# A nanobody on a streptomycete beta strand repeat protein

The surface covered by the binder is a stretch of strand and its neighboring loops, in the C-terminal half of a DUF4097 family beta strand repeat protein from Streptomyces. The binder is a nanobody that meets it with its CDR loops and part of its framework.

Target: MKLRTSNGDVTVEDARGGAIDARTSNGEMTIDTAAPQNIKARTTNGNLTVTAPPATDRISADDSQGDKEVAFKDDPSGKYRLDLSTTNGDLTVGPGD

Starting nanobody: QVQLQESGGGLVQAGGSLRLSCAASGSSLSDYDVGWYRQAPGKLRELVAAIYTRGYTYYADSVKGRFTISRDNAKNTVYLQMNSLKAEDTAVYYCNADRNRGREDIDYWGQGTQVTVSS

Computed backbone of the complex, before any changes:
């Protein structure tokens, strides 16, 4: 799944496999997965929220100017990769509430 | 600063049990996400079990039903109870405490304790 926009929110709900590659410049990005999968997600000016089932993934989460909360421990042996970034927003990745 | 000291490793026969301890000084472990990792020679380090500040736990599929992670805040210690041990559980086990929240990327490791499971 590839999603690209410049000025719009990106919302992915209940994804159950397949790689996700999502990018926007000026918008909120919300990704909710129900199964382990590769996720690449980027925004510049917006919050990035990834909700996934508890798993042992390889995690790279970068937030240059905002706050981040990474509620999964990184597992170098993980089968899937979470590659997440925002510049001017908050970044949250975890199992949800 | 947080210092972590693992203990409880050793040699055990397959099917046996061990309890690993991760004792902390310098700060309360209740403020950190704590995990047990293991690494066997020639393999990548892998996350075995974790207990998160919000109280939920995680177990790798290879240890579910056999290992239990727990926290004793009064002793500032996290435990890994390992039951029904198998030869493939042989590794150096490491305790990790981290906190990736706000502008903090905090990460502490113990020095490791060897677990050897004989047939």
């Amino acid at each position: 799944m590839k999603l690209r926009t410049s000025n719009g929110d990106v919302t992915v709900e209940d994804a159950r496999g397949g790689a996700i590659d999502a990018r926007t410049s000026n918008g909120e990005m919300t990704i909710d997965t129900a199964a382990p999968q590769n996720i690449k997600a980027r925004t510049t000016n917006g919050n990035l929220t990834v909700t996934a089932p508890p798993a042992t993934d390889r995690i790279s989460a970068d937030d240059s100017q905002g706050d981040k909360e990474v509620a999964f421990k990184d597992d170098p042996s993980g089968k899937y990769r979470l590659d997440l970034s925002t510049t001017n927003g908050d970044l949250t990745v975890g199992p949800g509430d | 600063q947080v210092q972590l000291q693992e203990s409880g490793g050793g040699l055990v026969q397959a099917g046996g049990s061990l309890r690993l301890s991760c004792a902390a000084s310098g700060s309360s472990l209740s403020d950190y996400d704590v995990g047990w990792y293991r690494q066997a020679p020639g393999k990548l380090r892998e996350l075995v079990a974790a207990i998160y500040t919000r109280g939920y736990t995680y177990y790798a599929d290879s240890v579910k039903g056999r290992f239990t992670i727990s926290r004793d805040n009064a002793k500032n210690t996290v435990y890994l109870q390992m039951n029904s041990l198998k030869a493939e559980d042989t590794a150096v086990y490491y305790c990790n405490a981290d906190r990736n929240r706000g502008r903090e990327d905090i990460d502490y490791w113990g020095q490791g304790t060897q677990v050897t499971v004989s047939s």

Numbering runs sequentially along each chain and follows no antibody scheme. All structures and outcomes here are computed, so effects on binding are informed estimates rather than measurements. Each step changes nanobody residues in the working design, the best so far, and is compared with it.

## Step 1

Q: D33 in CDR1 makes a backbone hydrogen bond to target K73, and Y58 in CDR2 rests on target P54, A55 and T56. What do D33G and Y58L do?

A: The calculation has no real preference, so the working design stays. G33 keeps the bond, which needs no side chain, and leucine covers the same patch as tyrosine.

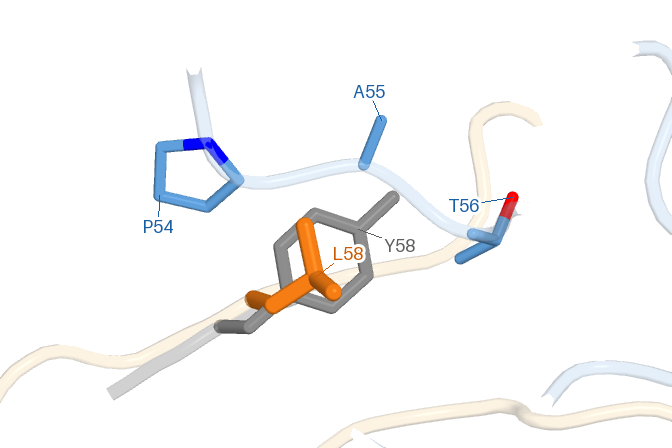
Y58L beside target P54, A55 and T56, with the old side chain gray, the new one orange and target residues blue. These views use one predicted model apiece and draw its polar contacts as dashes; the text counts only contacts that most of the models share.

## Step 2

Q: What if D33, with its backbone bond to target K73, is changed alone, as D33W?

A: This is strongly disfavored by the calculation and dropped. No reliable pose emerges, perhaps because a site that accepts aspartate or glycine lacks room for an indole.

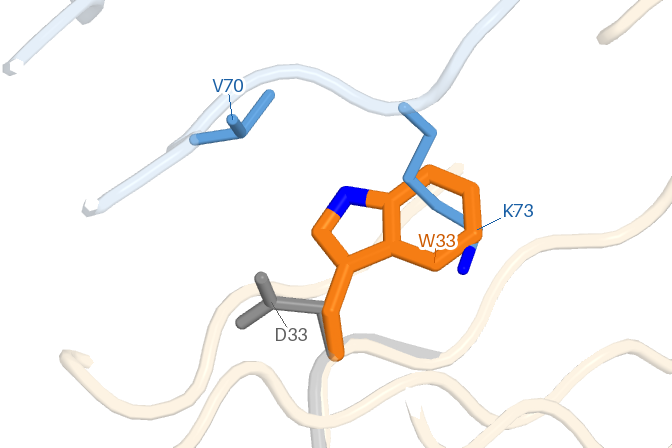
D33W overlaid on the earlier pose, near target V70 and K73.

## Step 3

Q: G35 in CDR1 only grazes target K73. How does G35L fare?

A: The calculation strongly disfavors it, and glycine stays. The complex is no longer confidently placed. Glycine may leave space that the lysine or nearby nanobody side chains need.

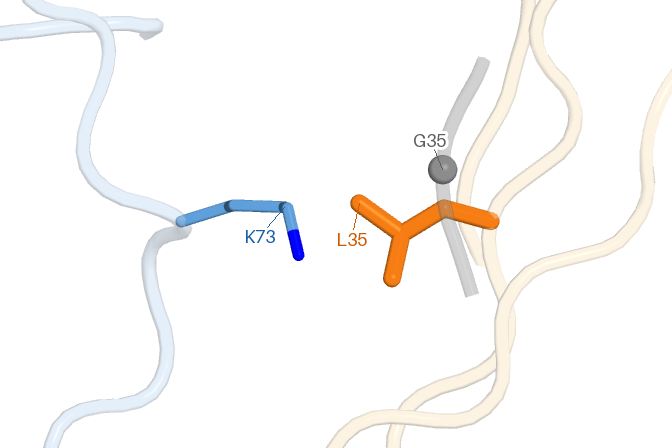
G35L beside target K73.

## Step 4

Q: In CDR3, N96 hydrogen-bonds to and lies against target K73, while G102 pairs backbone to backbone with target K68. What follows from N96F and G102T?

A: The pair is heavily disfavored and set aside, with no dependable pose. Phenylalanine cannot supply asparagine's hydrogen bond, and branched threonine might strain the loop, but their effects cannot be separated.

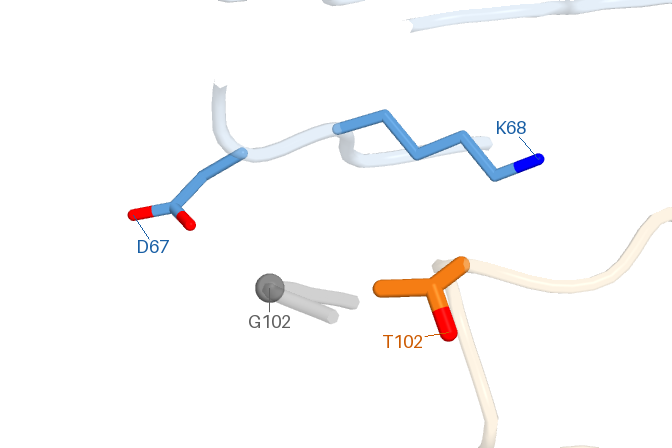
G102T overlaid on the earlier pose, near target D67 and K68.

## Step 5

Q: R54 in CDR2 forms a salt bridge with target D97, and D33 has its backbone bond to target K73. What about R54W with D33G?

A: The calculation disfavors this combination, so neither is kept. G33 holds its bond, and W54 trades the salt bridge for packing on target A71 and P95. Nanobody Y56 shifts from those residues to target P54, and nanobody N100 stops packing on target V70. These losses may outweigh the gains.

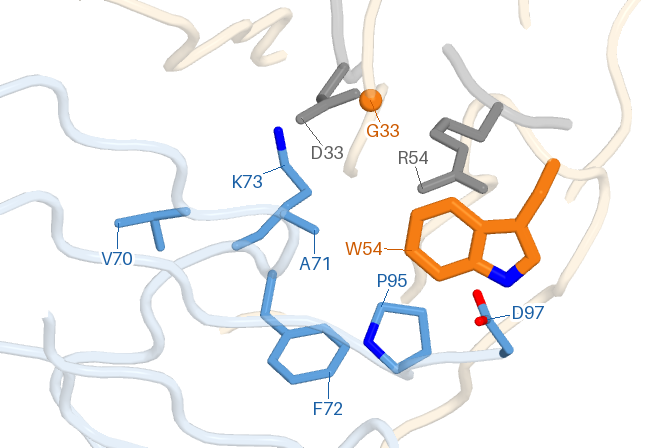
R54W and D33G with target V70, A71, F72, K73, P95 and D97.

## Step 6

Q: Y58 lies on target P54, A55 and T56, and D98 in CDR3 forms a salt bridge with target K73. How do Y58L and D98S perform?

A: They are favored by the calculation, and both enter the working design. L58 covers the same patch, while S98 hydrogen-bonds to K73, so a neutral partner appears sufficient there. In the framework, R45 gains a backbone bond to target S77 as L44 leaves it. Neither change is tested alone, so the credit belongs to the pair.

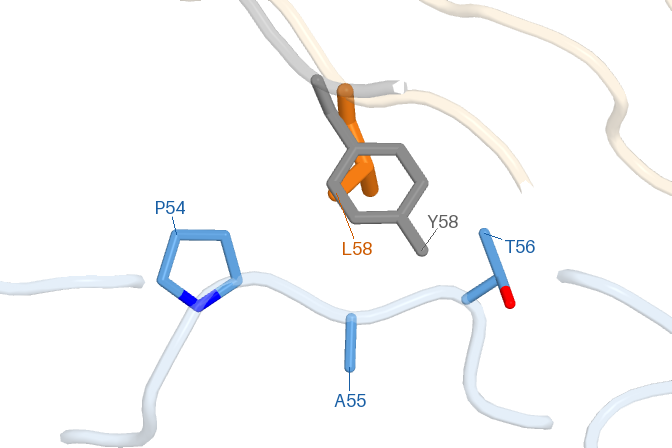
Y58L against target P54, A55 and T56.

## Step 7

Q: G35 brushes target K73, and S98 hydrogen-bonds to it. What comes of G35L with S98H?

A: The calculation comes down heavily against them, and both are discarded. The pose is uncertain. G35L does this by itself in step 3, so little can be learned about histidine.

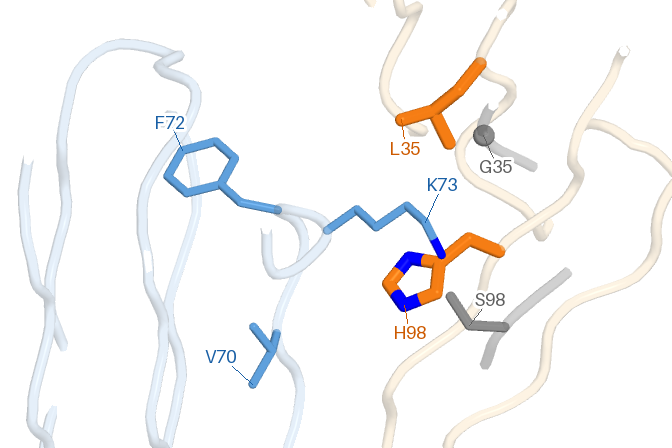
S98H and G35L near target V70, F72 and K73.

## Step 8

Q: Y56 in CDR2 touches target P54 and P95 and hydrogen-bonds to the target A71 backbone, while A97 in CDR3 hardly reaches target K73. What do Y56I and A97Y bring?

A: They are neither favored nor disfavored, and are not adopted. I56 retains only the P95 contact, and Y97 still hardly reaches K73. New hydrogen bonds, from nanobody N96 to target K73 and nanobody R103 to target Q65, may offset the losses.

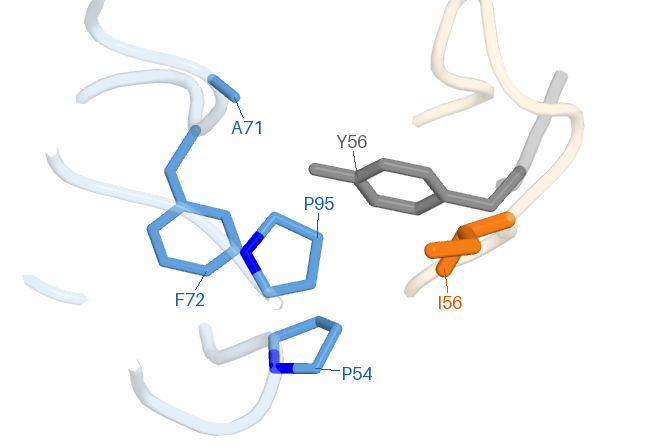
Y56I among target P54, A71, F72 and P95.

## Step 9

Q: L58 sits on target P54, A55 and T56, and R103 in CDR3 lies on target G66, bonding to the S64 and G66 backbones. What happens with L58F and R103T?

A: The variant is disfavored by the calculation and left behind. F58 covers the same patch, but T103 makes no lasting contact, and nanobody R45 loses its bond to target S77. Threonine's short reach is a plausible cause, though it is not isolated.

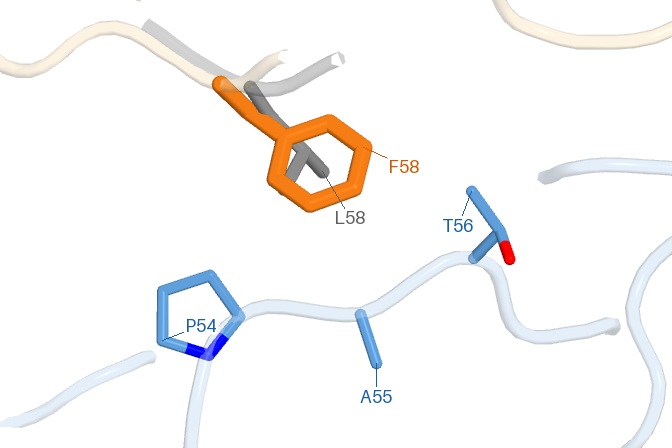
L58F against target P54, A55 and T56.

## Step 10

Q: Y52 in CDR2 lies across target A71, F72 and K73 and hydrogen-bonds to the K73 backbone. What is the effect of Y52V?

A: It is sharply disfavored, and tyrosine stays. No convincing complex is predicted. Valine has neither the broad ring nor the hydroxyl, and either loss could matter.

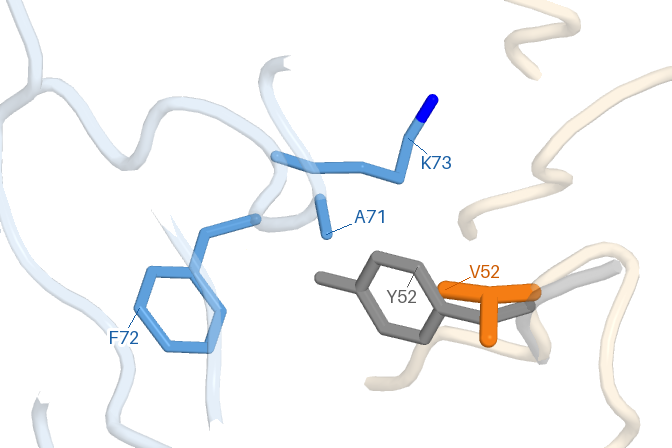
Y52V overlaid on the earlier pose, beside target A71, F72 and K73.

## Step 11

Q: N96 bonds to and presses on target K73, and R103 reaches the target backbone at S64 and G66. How do N96Q and R103K compare?

A: The calculation rates them about level with the working design, which stands. Q96 keeps the hydrogen bond without the packing. K103 bonds to the target Q65 and G66 backbones and forms a salt bridge with target D67. Similar chemistry seems to do similar work.

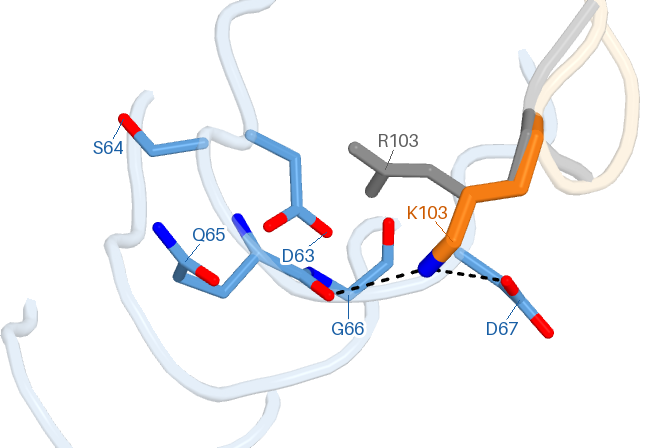
R103K beside the target stretch from D63 to D67.

## Step 12

Q: R54 now rests on target P95 and hydrogen-bonds to the target G96 backbone. What does R54W do alone?

A: The calculation favors it, and W54 joins the working design. The indole packs on target A71, F72 and P95, a nonpolar patch that probably suits it, although nanobody Y56 loses its A71 and P95 contacts. Unlike in step 5, D33 is retained, L58 and S98 are present, and there is no salt bridge to give up. Any of these could explain the reversal.

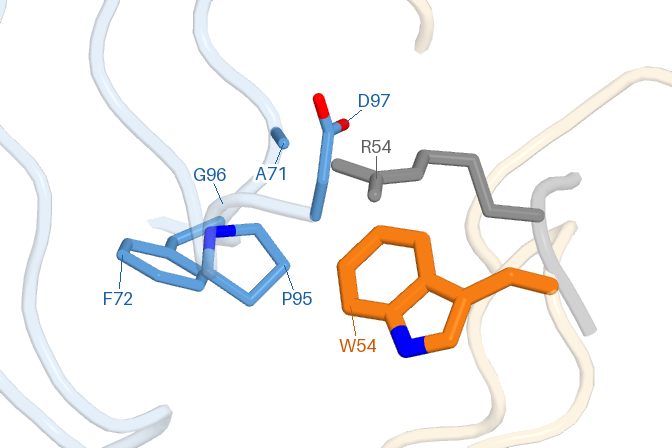
R54W with target A71, F72, P95, G96 and D97.

## Step 13

Q: Y52 spans target A71, F72 and K73, with a hydrogen bond to the K73 backbone. Where does Y52F lead?

A: It is strongly disfavored by the calculation and is not kept. No trustworthy pose remains even with the ring preserved. Since valine also lacks the hydroxyl, that group's hydrogen bond looks important.

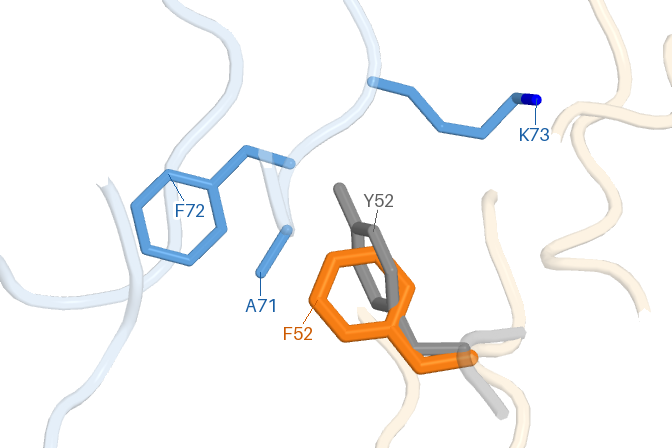
Y52F overlaid on the earlier pose, beside target A71, F72 and K73.

## Step 14

Q: G102 pairs with the backbone of target K68. What about G102K?

A: The calculation is essentially indifferent, and G102 remains. Lysine preserves the backbone pairing, so glycine is apparently not required. This says little about the branched threonine of step 4.

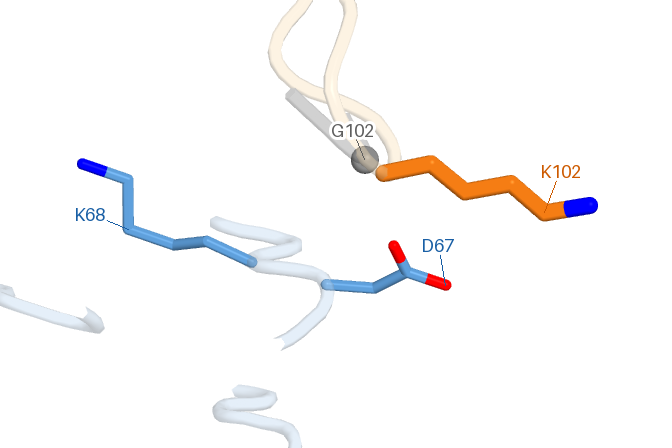
G102K near target D67 and K68.

## Step 15

Q: Y59 in CDR2 skims target T56, while N100 in CDR3 packs on target V70 and pairs with its backbone. What do Y59H and N100T yield?

A: Together they are favored by the calculation and carried forward. H59 has no steady target contact. T100 keeps the V70 contacts and also packs on target K68. Threonine's affinity for strand geometry may help, but a contribution from H59 cannot be excluded.

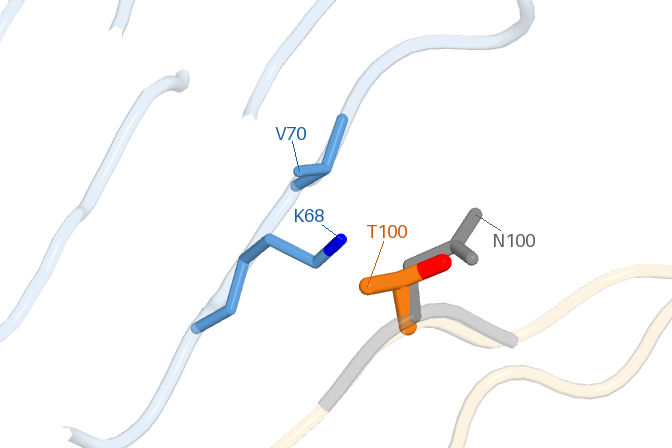
N100T against target K68 and V70.

## Step 16

Q: G35 lies at the edge of target K73, and R103 now bonds to the target G66 backbone and forms a salt bridge with target D67. How do G35D and R103H fare?

A: The calculation heavily disfavors the pair, and both are dropped. The pose becomes unreliable. Aspartate may crowd position 35 as leucine seems to, while shorter, mostly neutral histidine may miss D67.

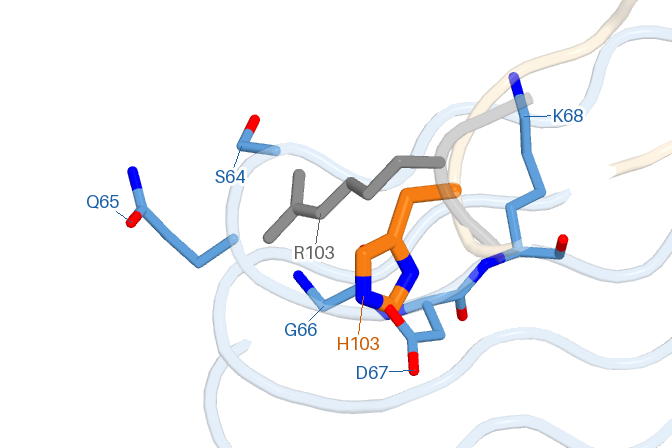
R103H overlaid on the earlier pose, along target S64 to K68.

## Step 17

Q: W54 covers target A71 and P95, and N96 bonds to and packs on target K73. What results from W54M and N96Y?

A: They are strongly disfavored, leaving the working design as it is. No firm pose is found. As in step 4, a ring at position 96 may crowd K73, but losing the tryptophan could also contribute.

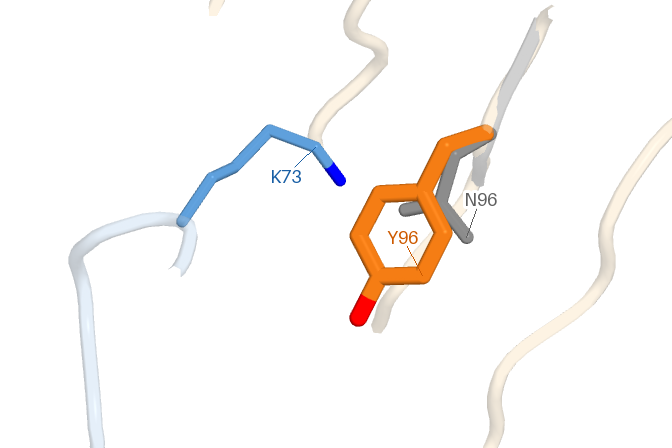
N96Y overlaid on the earlier pose, beside target K73.

## Step 18

Q: L58 rests on target P54, A55 and T56. What does L58R do?

A: The calculation disfavors it by a wide margin, so leucine stays. The model cannot place the nanobody confidently. Tyrosine, leucine and phenylalanine all pack here, suggesting that this largely nonpolar patch accommodates a charge poorly.

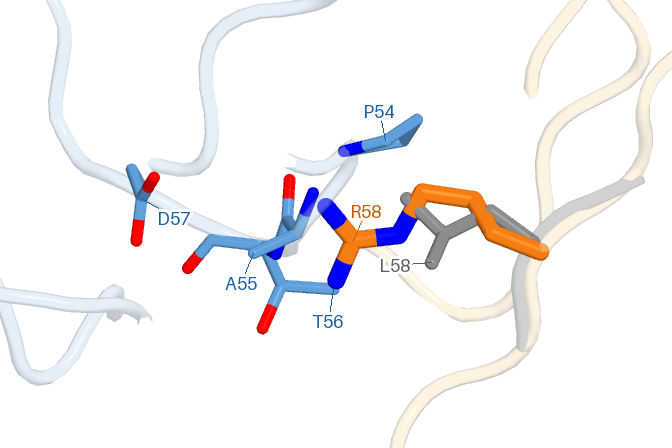
L58R overlaid on the earlier pose, near target P54, A55, T56 and D57.

## The resulting design

The best design comes from step 15 and carries R54W, Y58L, Y59H, D98S and N100T. The calculation strongly favors it over the start and predicts its interface with confidence.

Final nanobody: QVQLQESGGGLVQAGGSLRLSCAASGSSLSDYDVGWYRQAPGKLRELVAAIYTWGYTLHADSVKGRFTISRDNAKNTVYLQMNSLKAEDTAVYYCNASRTRGREDIDYWGQGTQVTVSS

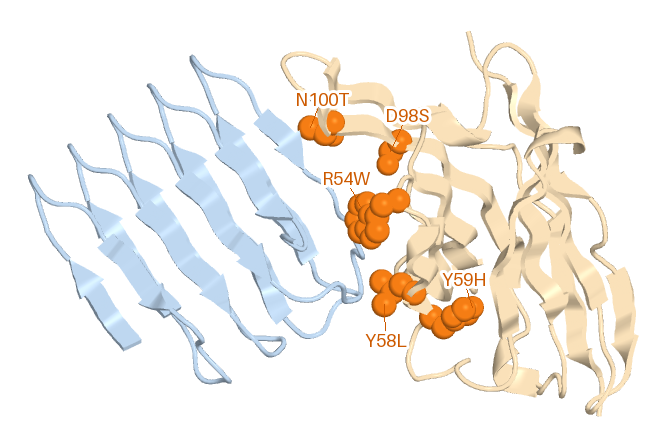
The whole final complex, with the target pale blue, the nanobody pale orange and side chains that differ from the start as orange spheres.

## What this target wants from a binder

The predictions favor an interface centered on target K73. Nanobody Y52 bonds to its backbone and appears to need its hydroxyl, while D33 and Y37 lie against the lysine. An amide at position 96 and serine at 98 supply hydrogen bonds, and glycine at 35 seems to leave room.

Around this center, the favored design places tryptophan at 54 on target A71 and P95, and leucine at 58 on target P54, A55 and T56. In CDR3, T100 and G102 pair with the target backbone at V70 and K68, and a long, positive side chain at 103 reaches target G66 and D67. Framework R45 and L47 add backbone bonds to target S77 and D75.

The predictions argue against tryptophan at 33, leucine at 35, valine or phenylalanine at 52, and arginine at 58. Rings at 96, aspartate at 35 and shorter residues at 103 also look unfavorable, though these appear only alongside other changes.